# Recognizing a Charged Helical Surface on an RNA Polymerase Subunit

A surface rich in lysine and arginine poses a mixed chemical problem, because each of these side chains carries a positive charge at the end of a hydrocarbon stalk. Such residues surrounded an exposed isoleucine on the target studied here, a DNA-directed RNA polymerase subunit alpha C-terminal domain-containing protein from Anaerolineaceae.

Target sequence: MQARQEYVESQKAREQERTSPNRPIADLNLGTRPTEALEKAGLTTVGQVLEKLAEGEAALLAIEGFGRQSLINLKKRLRQLGYSLPSAAEEITV

Starting minibinder, 84 residues: NKKLKIDDEELERKFEEYVEEMAREYMRTFKLKISEREAARLMFGEFDMEDFVEFFAQEYYGETSEELLEKLRKLYEKYKKELQ

Folding the sequences together gives this model.
């Protein structure tokens, strides 16, 4: 019983590190121009990008150098990494 | 995994699937009530080819090579022409 619970908790920690809101946006591999555009707008972590996305996709499209293709690529990459697109919330369970 | 093995038929199947997925995401994101074919046509008319093929290569193969990218460029041009 206890060994199995420790295994489950270890897997949750691995998933939390993979989907950390503190990951740098460079990990998304969006390309140099879109990444620099996000950084110029003050969005340097995935968590900040997810918060902006939750405000509405128009907010990201307003960023100079971040266009419609970049938005589609961003959403694909976030799903590939396992992030929840509707919310940027961190969920840590002890 | 230093060298990719590229099966041209499998590559084309994956590329087609990717085009369909991107067209659906394009429709959902921009709230378009049109066919998938029309969405793909609009998408190819708007998107930059190099960004498109580099992103595909990264997603499906995890890395890029000039051989892979050249094959993808040909596929992109083929599908863009077919959607005209």
């Amino acid at each position: 019983m206890q060994a199995r619970q420790e295994y489950v908790e270890s897997q949750k920690a691995r998933e939390q590190e993979r989907t950390s809101p503190n990951r740098p946006i460079a990990d998304l591999n969006l390309g140099t121009r879109p990444t620099e555009a996000l950084e110029k707008a003050g969005l340097t972590t995935v968590g900040q990008v997810l918060e902006k996305l939750a405000e509405g996709e128009a907010a990201l499209l307003a960023i100079e150098g971040f266009g419609r293709q970049s938005l589609i690529n961003l959403k694909k990459r976030l799903r590939q990494l396992g992030y929840s697109l509707p919310s940027a919330a961190e969920e840590i369970t002890v | 995994n230093k060298k990719l093995k590229i099966d041209d038929e499998e590559l084309e199947r994956k590329f087609e699937e990717y085009v369909e997925e991107m067209a659906r995401e394009y429709m959902r994101t921009f709230k378009l009530k049109i066919s998938e074919r029309e969405a793909a046509r609009l998408m190819f008319g708007e998107f930059d080819m190099e960004d498109f093929v580099e992103f595909f290569a990264q997603e499906y193969y995890g890395e890029t090579s000039e051989e892979l990218l050249e094959k993808l460029r040909k596929l992109y041009e083929k599908y863009k022409k077919e959607l005209q």

All structures and changes in binding were predicted, not measured. Each mutant was made from the best binder so far, called the parent, and compared with it. Mutations were carried forward only where stated.

## The first helix and its surroundings

The first mutant combined glutamate 25 to glutamine with phenylalanine 30 to tryptophan. Glu25 had touched the target's Ile72 and formed salt bridges with its Lys75 and Arg79, while Phe30 had rested on its Arg68 and Ile72. It would seem that the pair left predicted affinity lower. Gln25 retained only Ile72, and Trp30 exchanged Ile72 for target Leu61. The larger ring may have fitted poorly, but the two effects were not separated.

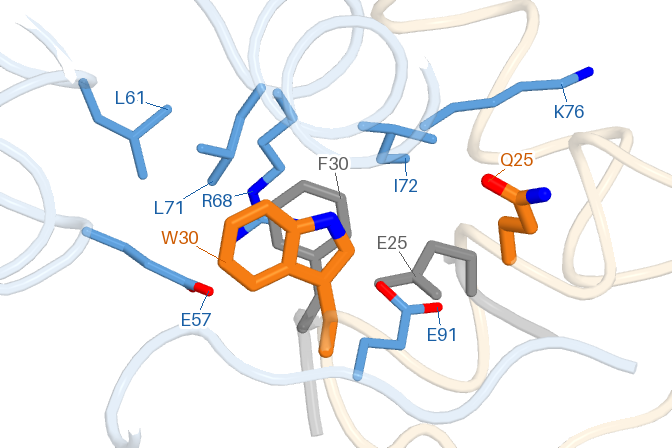
Phenylalanine 30 to tryptophan and glutamate 25 to glutamine, with old side chains gray, new ones orange, and target residues, including Leu61, Arg68 and Ile72, blue. Here and below, any dashes link polar atoms that lie close in one sampled model; the description keeps to bonds found in a majority of the models.

Glutamate 21 to glutamine was paired with aspartate 51 to glutamate, in the third helix. Glu21 had formed a salt bridge with target Lys76, and Asp51 had grazed target Gln69. Here the mutations kept computed binding about steady. Gln21 hydrogen-bonded to Lys76, while Glu51 reached the target's Arg33, Pro34, Gln69 and Ser70. New polar contacts may have offset weakened ones.

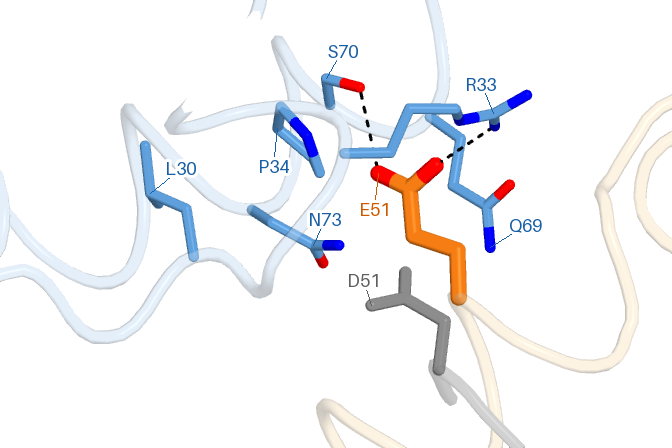
Aspartate 51 to glutamate, beside target Arg33, Pro34, Gln69 and Ser70.

Aspartate 8 to glutamate lengthened a first-helix residue with no lasting target contact. The variant showed essentially unchanged predicted binding. Glu8 also stayed clear of the target, where an extra methylene presumably mattered little.

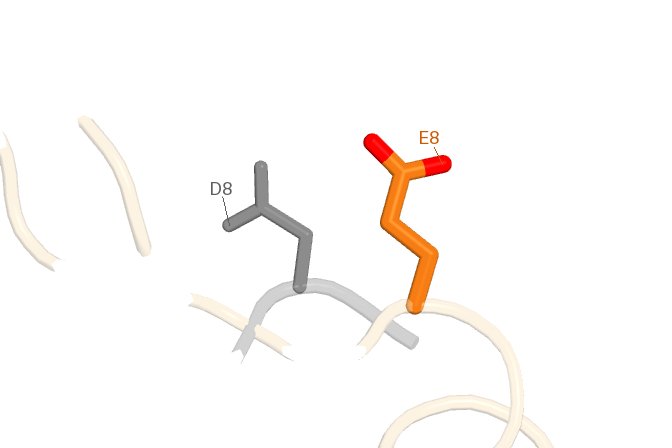
Aspartate 8 to glutamate, with no target residue near enough to draw.

## The loop after the second helix

Phenylalanine 47 to leucine came with aspartate 48 to leucine. Phe47 had lain against the target's Gln69 and Ile72, and Asp48 had made a backbone hydrogen bond to Gln69. Following these mutations, the modelled complex was less stable. The mutant could not be placed reliably, so its contacts offered no explanation.

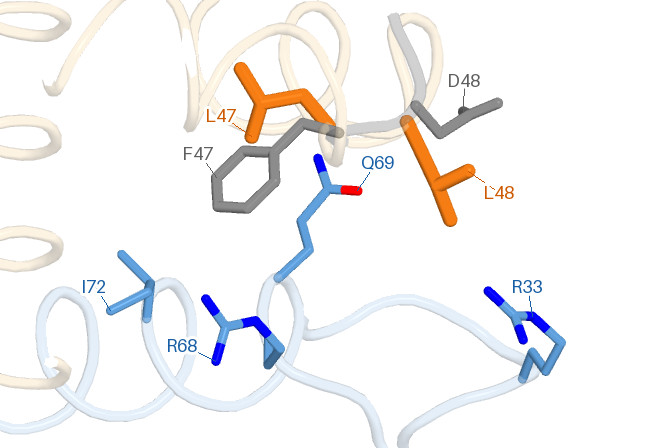
Phenylalanine 47 to leucine and aspartate 48 to leucine, overlaid on the parent's pose near target Arg33, Arg68, Gln69 and Ile72.

The same two neighbors of target Gln69 were next changed by phenylalanine 47 to glutamine and aspartate 48 to serine. Engineered into the parent, these mutations greatly loosened predicted binding. No dependable binding geometry emerged, leaving the loss of the aromatic surface as only one possible cause.

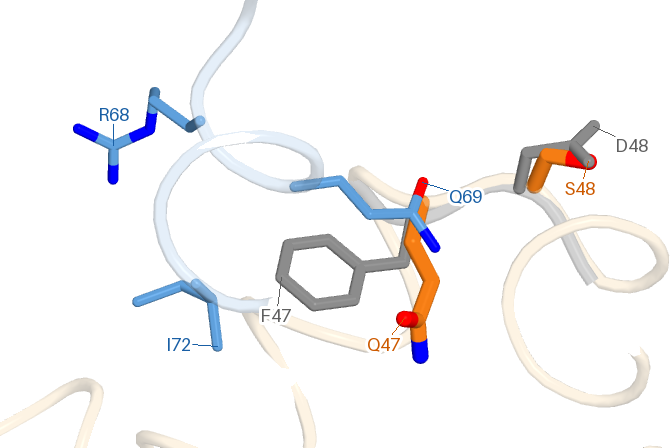
Phenylalanine 47 to glutamine and aspartate 48 to serine, overlaid on the parent's pose near target Arg68, Gln69 and Ile72.

## Around the target's Ile72

The binder was altered by glutamate 25 to threonine and phenylalanine 30 to tyrosine, at two positions that had touched target Ile72. Its predicted grip was thereby loosened. Threonine suits helices less well than glutamate, and tyrosine adds a polar hydroxyl, but the uncertain structure could not implicate either.

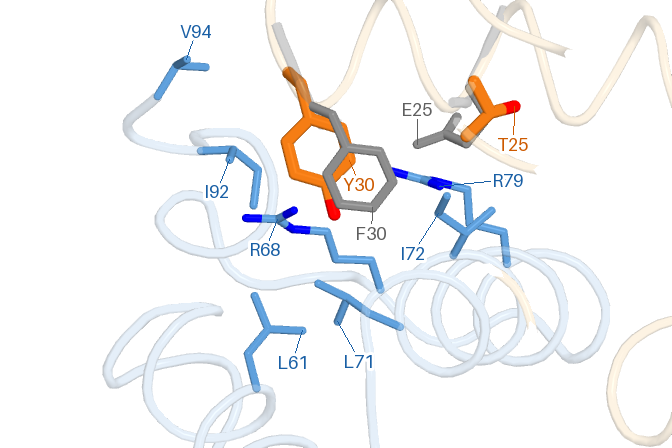
Phenylalanine 30 to tyrosine and glutamate 25 to threonine, near target Arg68, Leu71, Ile72 and Arg79.

Threonine 29 to aspartate accompanied phenylalanine 47 to tyrosine. Thr29, in the first helix, had touched the target's Leu71 and Ile72 and hydrogen-bonded to its Lys75; Phe47 had covered its Gln69 and Ile72. The pair appeared to leave computed affinity lower. Asp29 gained a salt bridge to Lys75 and Tyr47 kept Gln69, but neither reached Ile72. The ion pair probably did not repay the lost nonpolar contact.

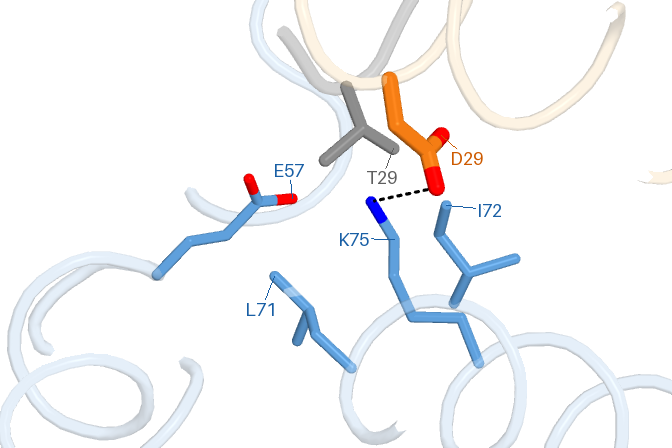
Threonine 29 to aspartate, near target Leu71, Ile72 and Lys75.

Leucine 4 to isoleucine, in a loop without steady target contact, was combined with methionine 22 to serine. Met22 had extended from the first helix onto the target's Ile72 and Lys76. Here predicted binding held roughly steady. Ile4 remained uninvolved, while Ser22 hydrogen-bonded to Lys76 and binder Tyr26 settled against Ile72, perhaps compensating for the missing methionine.

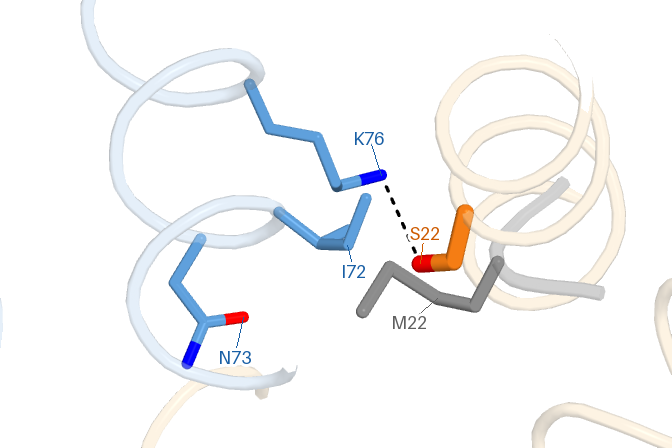
Methionine 22 to serine, beside target Ile72, Asn73 and Lys76.

## The third helix and the adjoining loop

Glutamate 59 to valine replaced a third-helix residue that had formed a salt bridge with target Lys76. The variant showed better predicted binding and became the parent. Val59 made a backbone hydrogen bond to target Gln80, and binder Phe47 gained contact with target Arg68. Because binder Glu21 already paired with Lys76, the acid at position 59 may have returned little for the cost of shedding its water.

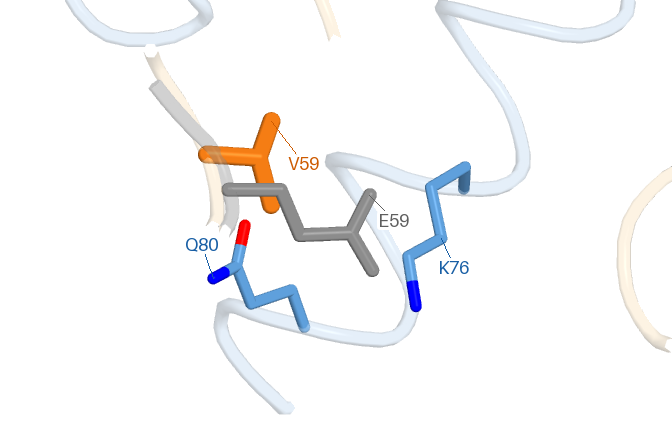
Glutamate 59 to valine, near target Lys76 and Gln80.

Phenylalanine 55 to tyrosine added a hydroxyl to a third-helix ring that had rested on the target's Asn73 and Lys76. Following the mutation, the modelled complex was far less stable. Tyr55 kept Asn73 but exchanged Lys76 for target Leu30, and the binder's Tyr26 and Phe47 lost contacts with target Arg68. Accommodating the longer side chain may have shifted the whole binder.

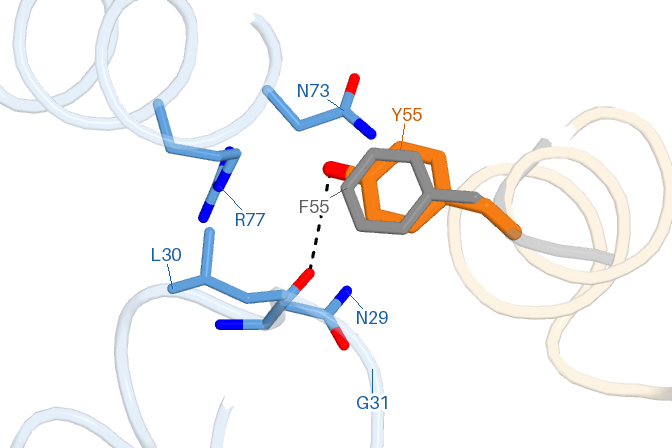
Phenylalanine 55 to tyrosine, with the parent overlaid on the new pose, near target Leu30, Asn73 and Arg77.

Phenylalanine 47 to histidine altered the loop ring that had spanned the target's Arg68, Gln69 and Ile72. Introduced into the parent, it sharply loosened predicted binding. His47 touched only Gln69, to which it hydrogen-bonded, and binder Asp51 lost its bonds to target Gln69 and Asn73. A smaller, more polar ring apparently could not replace the phenyl surface.

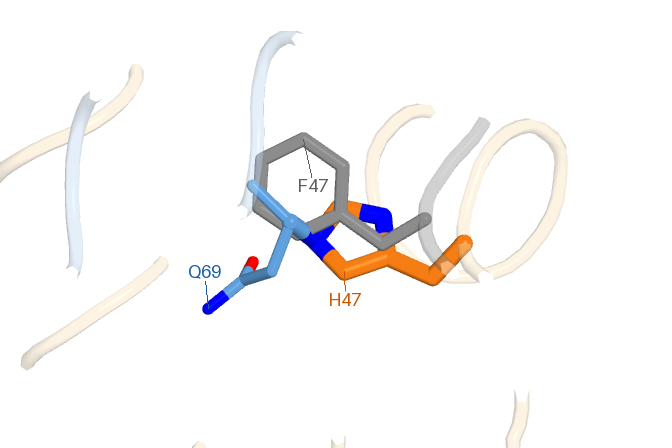
Phenylalanine 47 to histidine, with the parent overlaid on the new pose, beside target Gln69.

The binder was altered by glutamate 46 to glutamine and phenylalanine 55 to glutamate. Glu46, in the second helix, had formed a salt bridge with target Arg68, and Phe55 had touched target Asn73 and Lys76. The computed grip was greatly loosened. Without a trustworthy structure, the cost of removing one charge could not be distinguished from that of adding another.

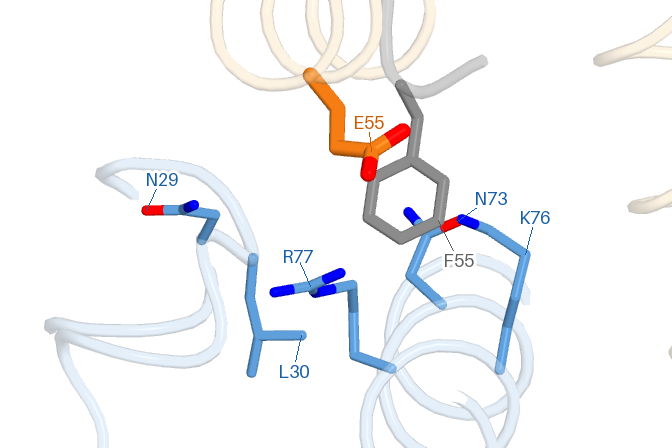
Phenylalanine 55 to glutamate, near target Asn73, Lys76 and Arg77.

## Partners of the target's Arg68 and Lys76

Glutamate 21 to leucine replaced the first-helix acid paired with target Lys76. It would seem that this left predicted affinity much lower. Leu21 made no lasting target contact. Since glutamine had kept a hydrogen bond there in a tolerated double mutant, the position probably needed a polar partner for the lysine.

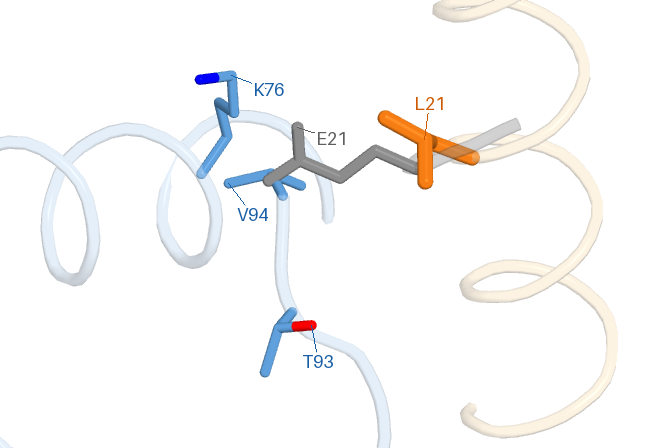
Glutamate 21 to leucine, near target Lys76, Thr93 and Val94.

Phenylalanine 30 to tyrosine was then made alone, on the ring adjoining the target's Arg68 and Ile72. Here the mutation lowered computed binding. Tyr30 touched and hydrogen-bonded to Arg68 but left Ile72, while binder Tyr26 lost its own bond to Arg68. As with tryptophan, a larger ring seemed to forfeit useful contact with the isoleucine.

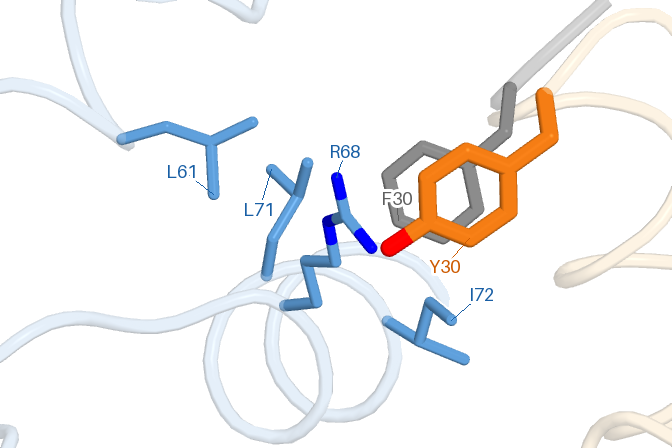
Phenylalanine 30 to tyrosine, among target Leu61, Arg68, Leu71 and Ile72.

Tyrosine 18 to glutamate, in the first helix, was combined with phenylalanine 55 to serine. Both rings had leaned on target Lys76, and Phe55 also on target Asn73. The variant showed better predicted binding and became the parent. Glu18 formed salt bridges with the target's Lys76 and Arg77. Ser55 touched the target's Leu30 and hydrogen-bonded to its Asn73, Arg77 and Asn29 backbone, while binder Glu54 gained bonds to target Thr32. Charge pairing and a closer approach of the third helix may both have helped; neither mutation was tested alone.

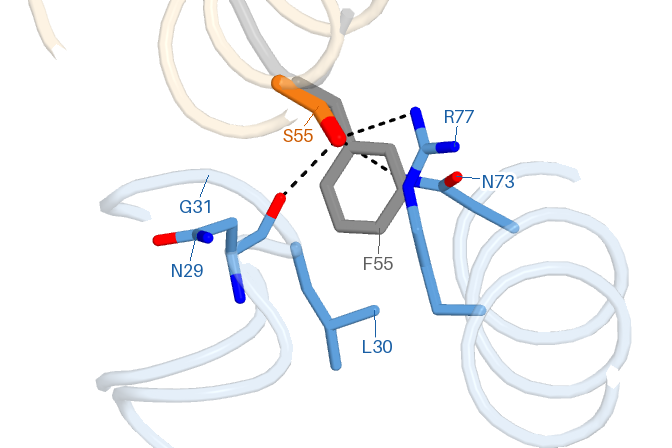
Phenylalanine 55 to serine, with the parent overlaid on the new pose, near target Asn29, Leu30, Asn73 and Arg77.

Methionine 22 to glutamine changed a side chain that by then touched the target's Ile72, Asn73 and Lys76. Following the mutation, the modelled complex was more stable, and this mutant became the parent. Gln22 still lay against Ile72 and Lys76 but now hydrogen-bonded to Asn73. Its similar length probably preserved the fit while its amide satisfied a polar neighbor.

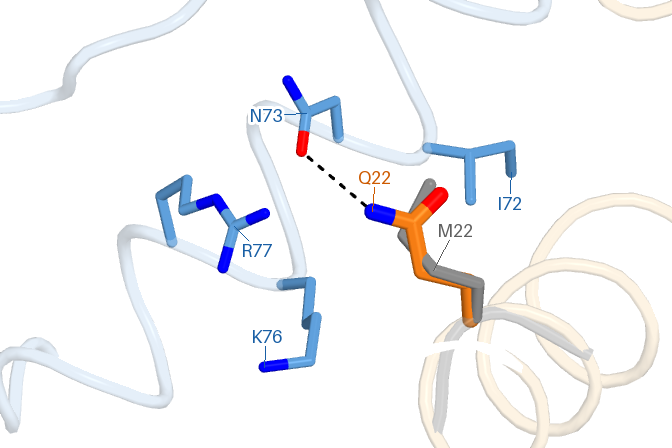
Methionine 22 to glutamine, beside target Ile72, Asn73 and Lys76.

## The flanks at the target's Asn29 and Lys75

Glutamine 58 to leucine altered a third-helix residue resting on target Asn29. Engineered into the parent, it roughly preserved predicted binding and was not retained. Leu58 made the same contact, suggesting that the amide had contributed little.

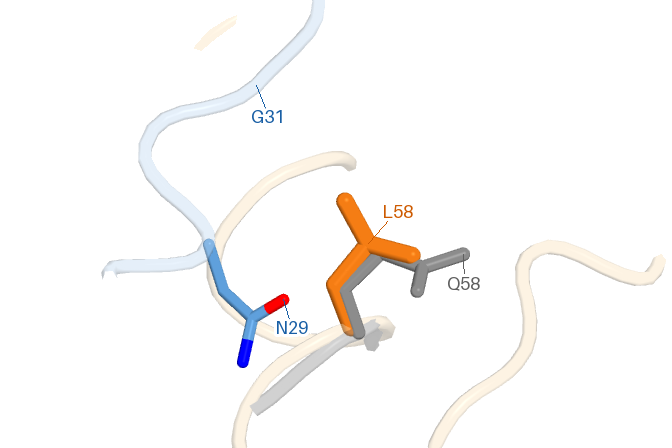
Glutamine 58 to leucine, near target Asn29 and Gly31.

The binder was altered by glutamate 25 to leucine together with glutamine 58 to leucine. Glu25 had touched the target's Ile72 and paired with its Lys75 and Arg79, while Gln58 had met its Asn29. The predicted grip was tightened, and both mutations passed into the parent. Leu25 lay against the target's Ile72, Lys75, Lys76 and Glu91, and Leu58 stayed on Asn29. Binder Arg28 also left the like-charged Arg79 and met Glu91. Since Leu58 alone had been neutral, Leu25 probably supplied the gain, by covering the isoleucine and the lysine stalks.

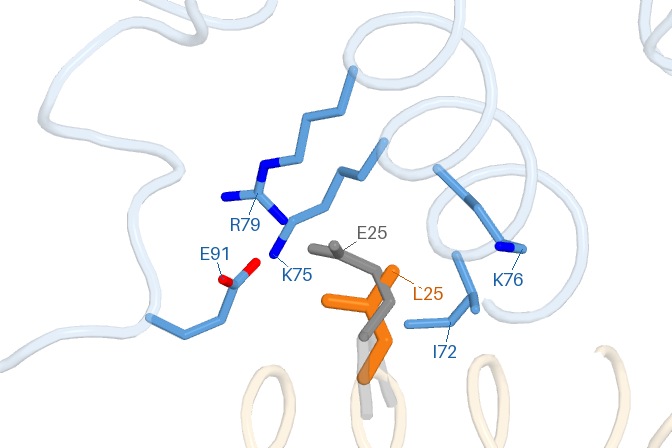
Glutamate 25 to leucine, among target Ile72, Lys75, Lys76, Arg79 and Glu91.

Serine 55 to asparagine was paired with leucine 58 to lysine. Ser55 had touched the target's Leu30 and bonded to its Asn73 and Asn29 backbone; Leu58 had rested on Asn29. The pair appeared to leave computed affinity far lower. Both new residues still reached Asn29, but Asn55 traded Leu30 and Asn73 for a bond to target Lys76, and binder Glu18 lost its bridge to target Arg77. Crowding at position 55, or added positive charge near a basic surface, could have been responsible.

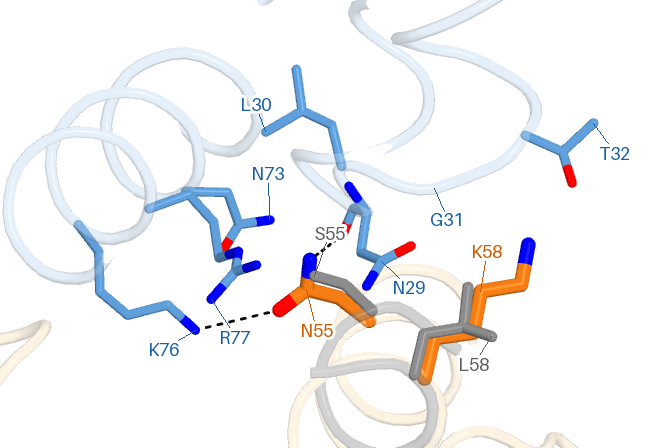
Serine 55 to asparagine and leucine 58 to lysine, near target Asn29, Leu30, Asn73, Lys76 and Arg77.

## The interface as a whole

The best design carried six new residues, Glu18, Gln22, Leu25, Ser55, Leu58 and Val59. It was predicted to bind far better than the starting binder, and its interface was modelled with confidence.

Final sequence: NKKLKIDDEELERKFEEEVEEQARLYMRTFKLKISEREAARLMFGEFDMEDFVESFALVYYGETSEELLEKLRKLYEKYKKELQ

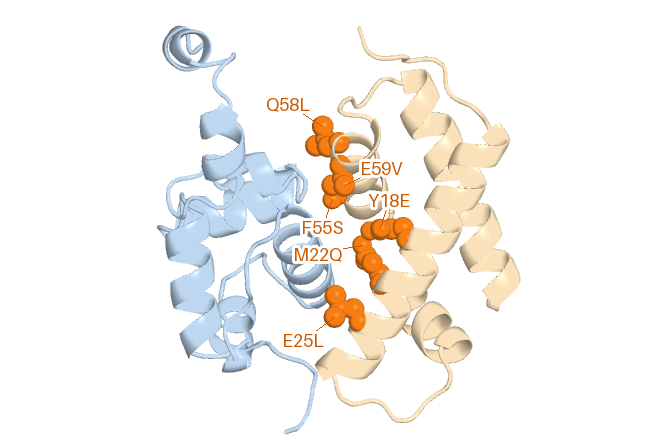
The final complex, with the target pale blue, the binder pale orange and the mutated side chains as orange spheres.

The predictions favored nonpolar cover over the target's Ile72 and its neighbors, supplied by leucine at binder position 25 and phenylalanine at 30 and 47, with Thr29 alongside. They favored acids at 18 and 21 facing target Lys76, with Glu18 also reaching Arg77, and hydrogen bonds to target Asn73 from glutamine at 22 and a small serine at 55. Binder Glu46 remained paired with target Arg68, although its contribution was never isolated. Salt bridges were not always preferred: leucine at 25 and valine at 59 each displaced a paired glutamate.

The changes to avoid, by these predictions, were replacing Phe47, enlarging Phe30, removing polarity at 21 and placing tyrosine at 55. Glutamate and asparagine at 55 were also suspect, though each was seen only beside another mutation.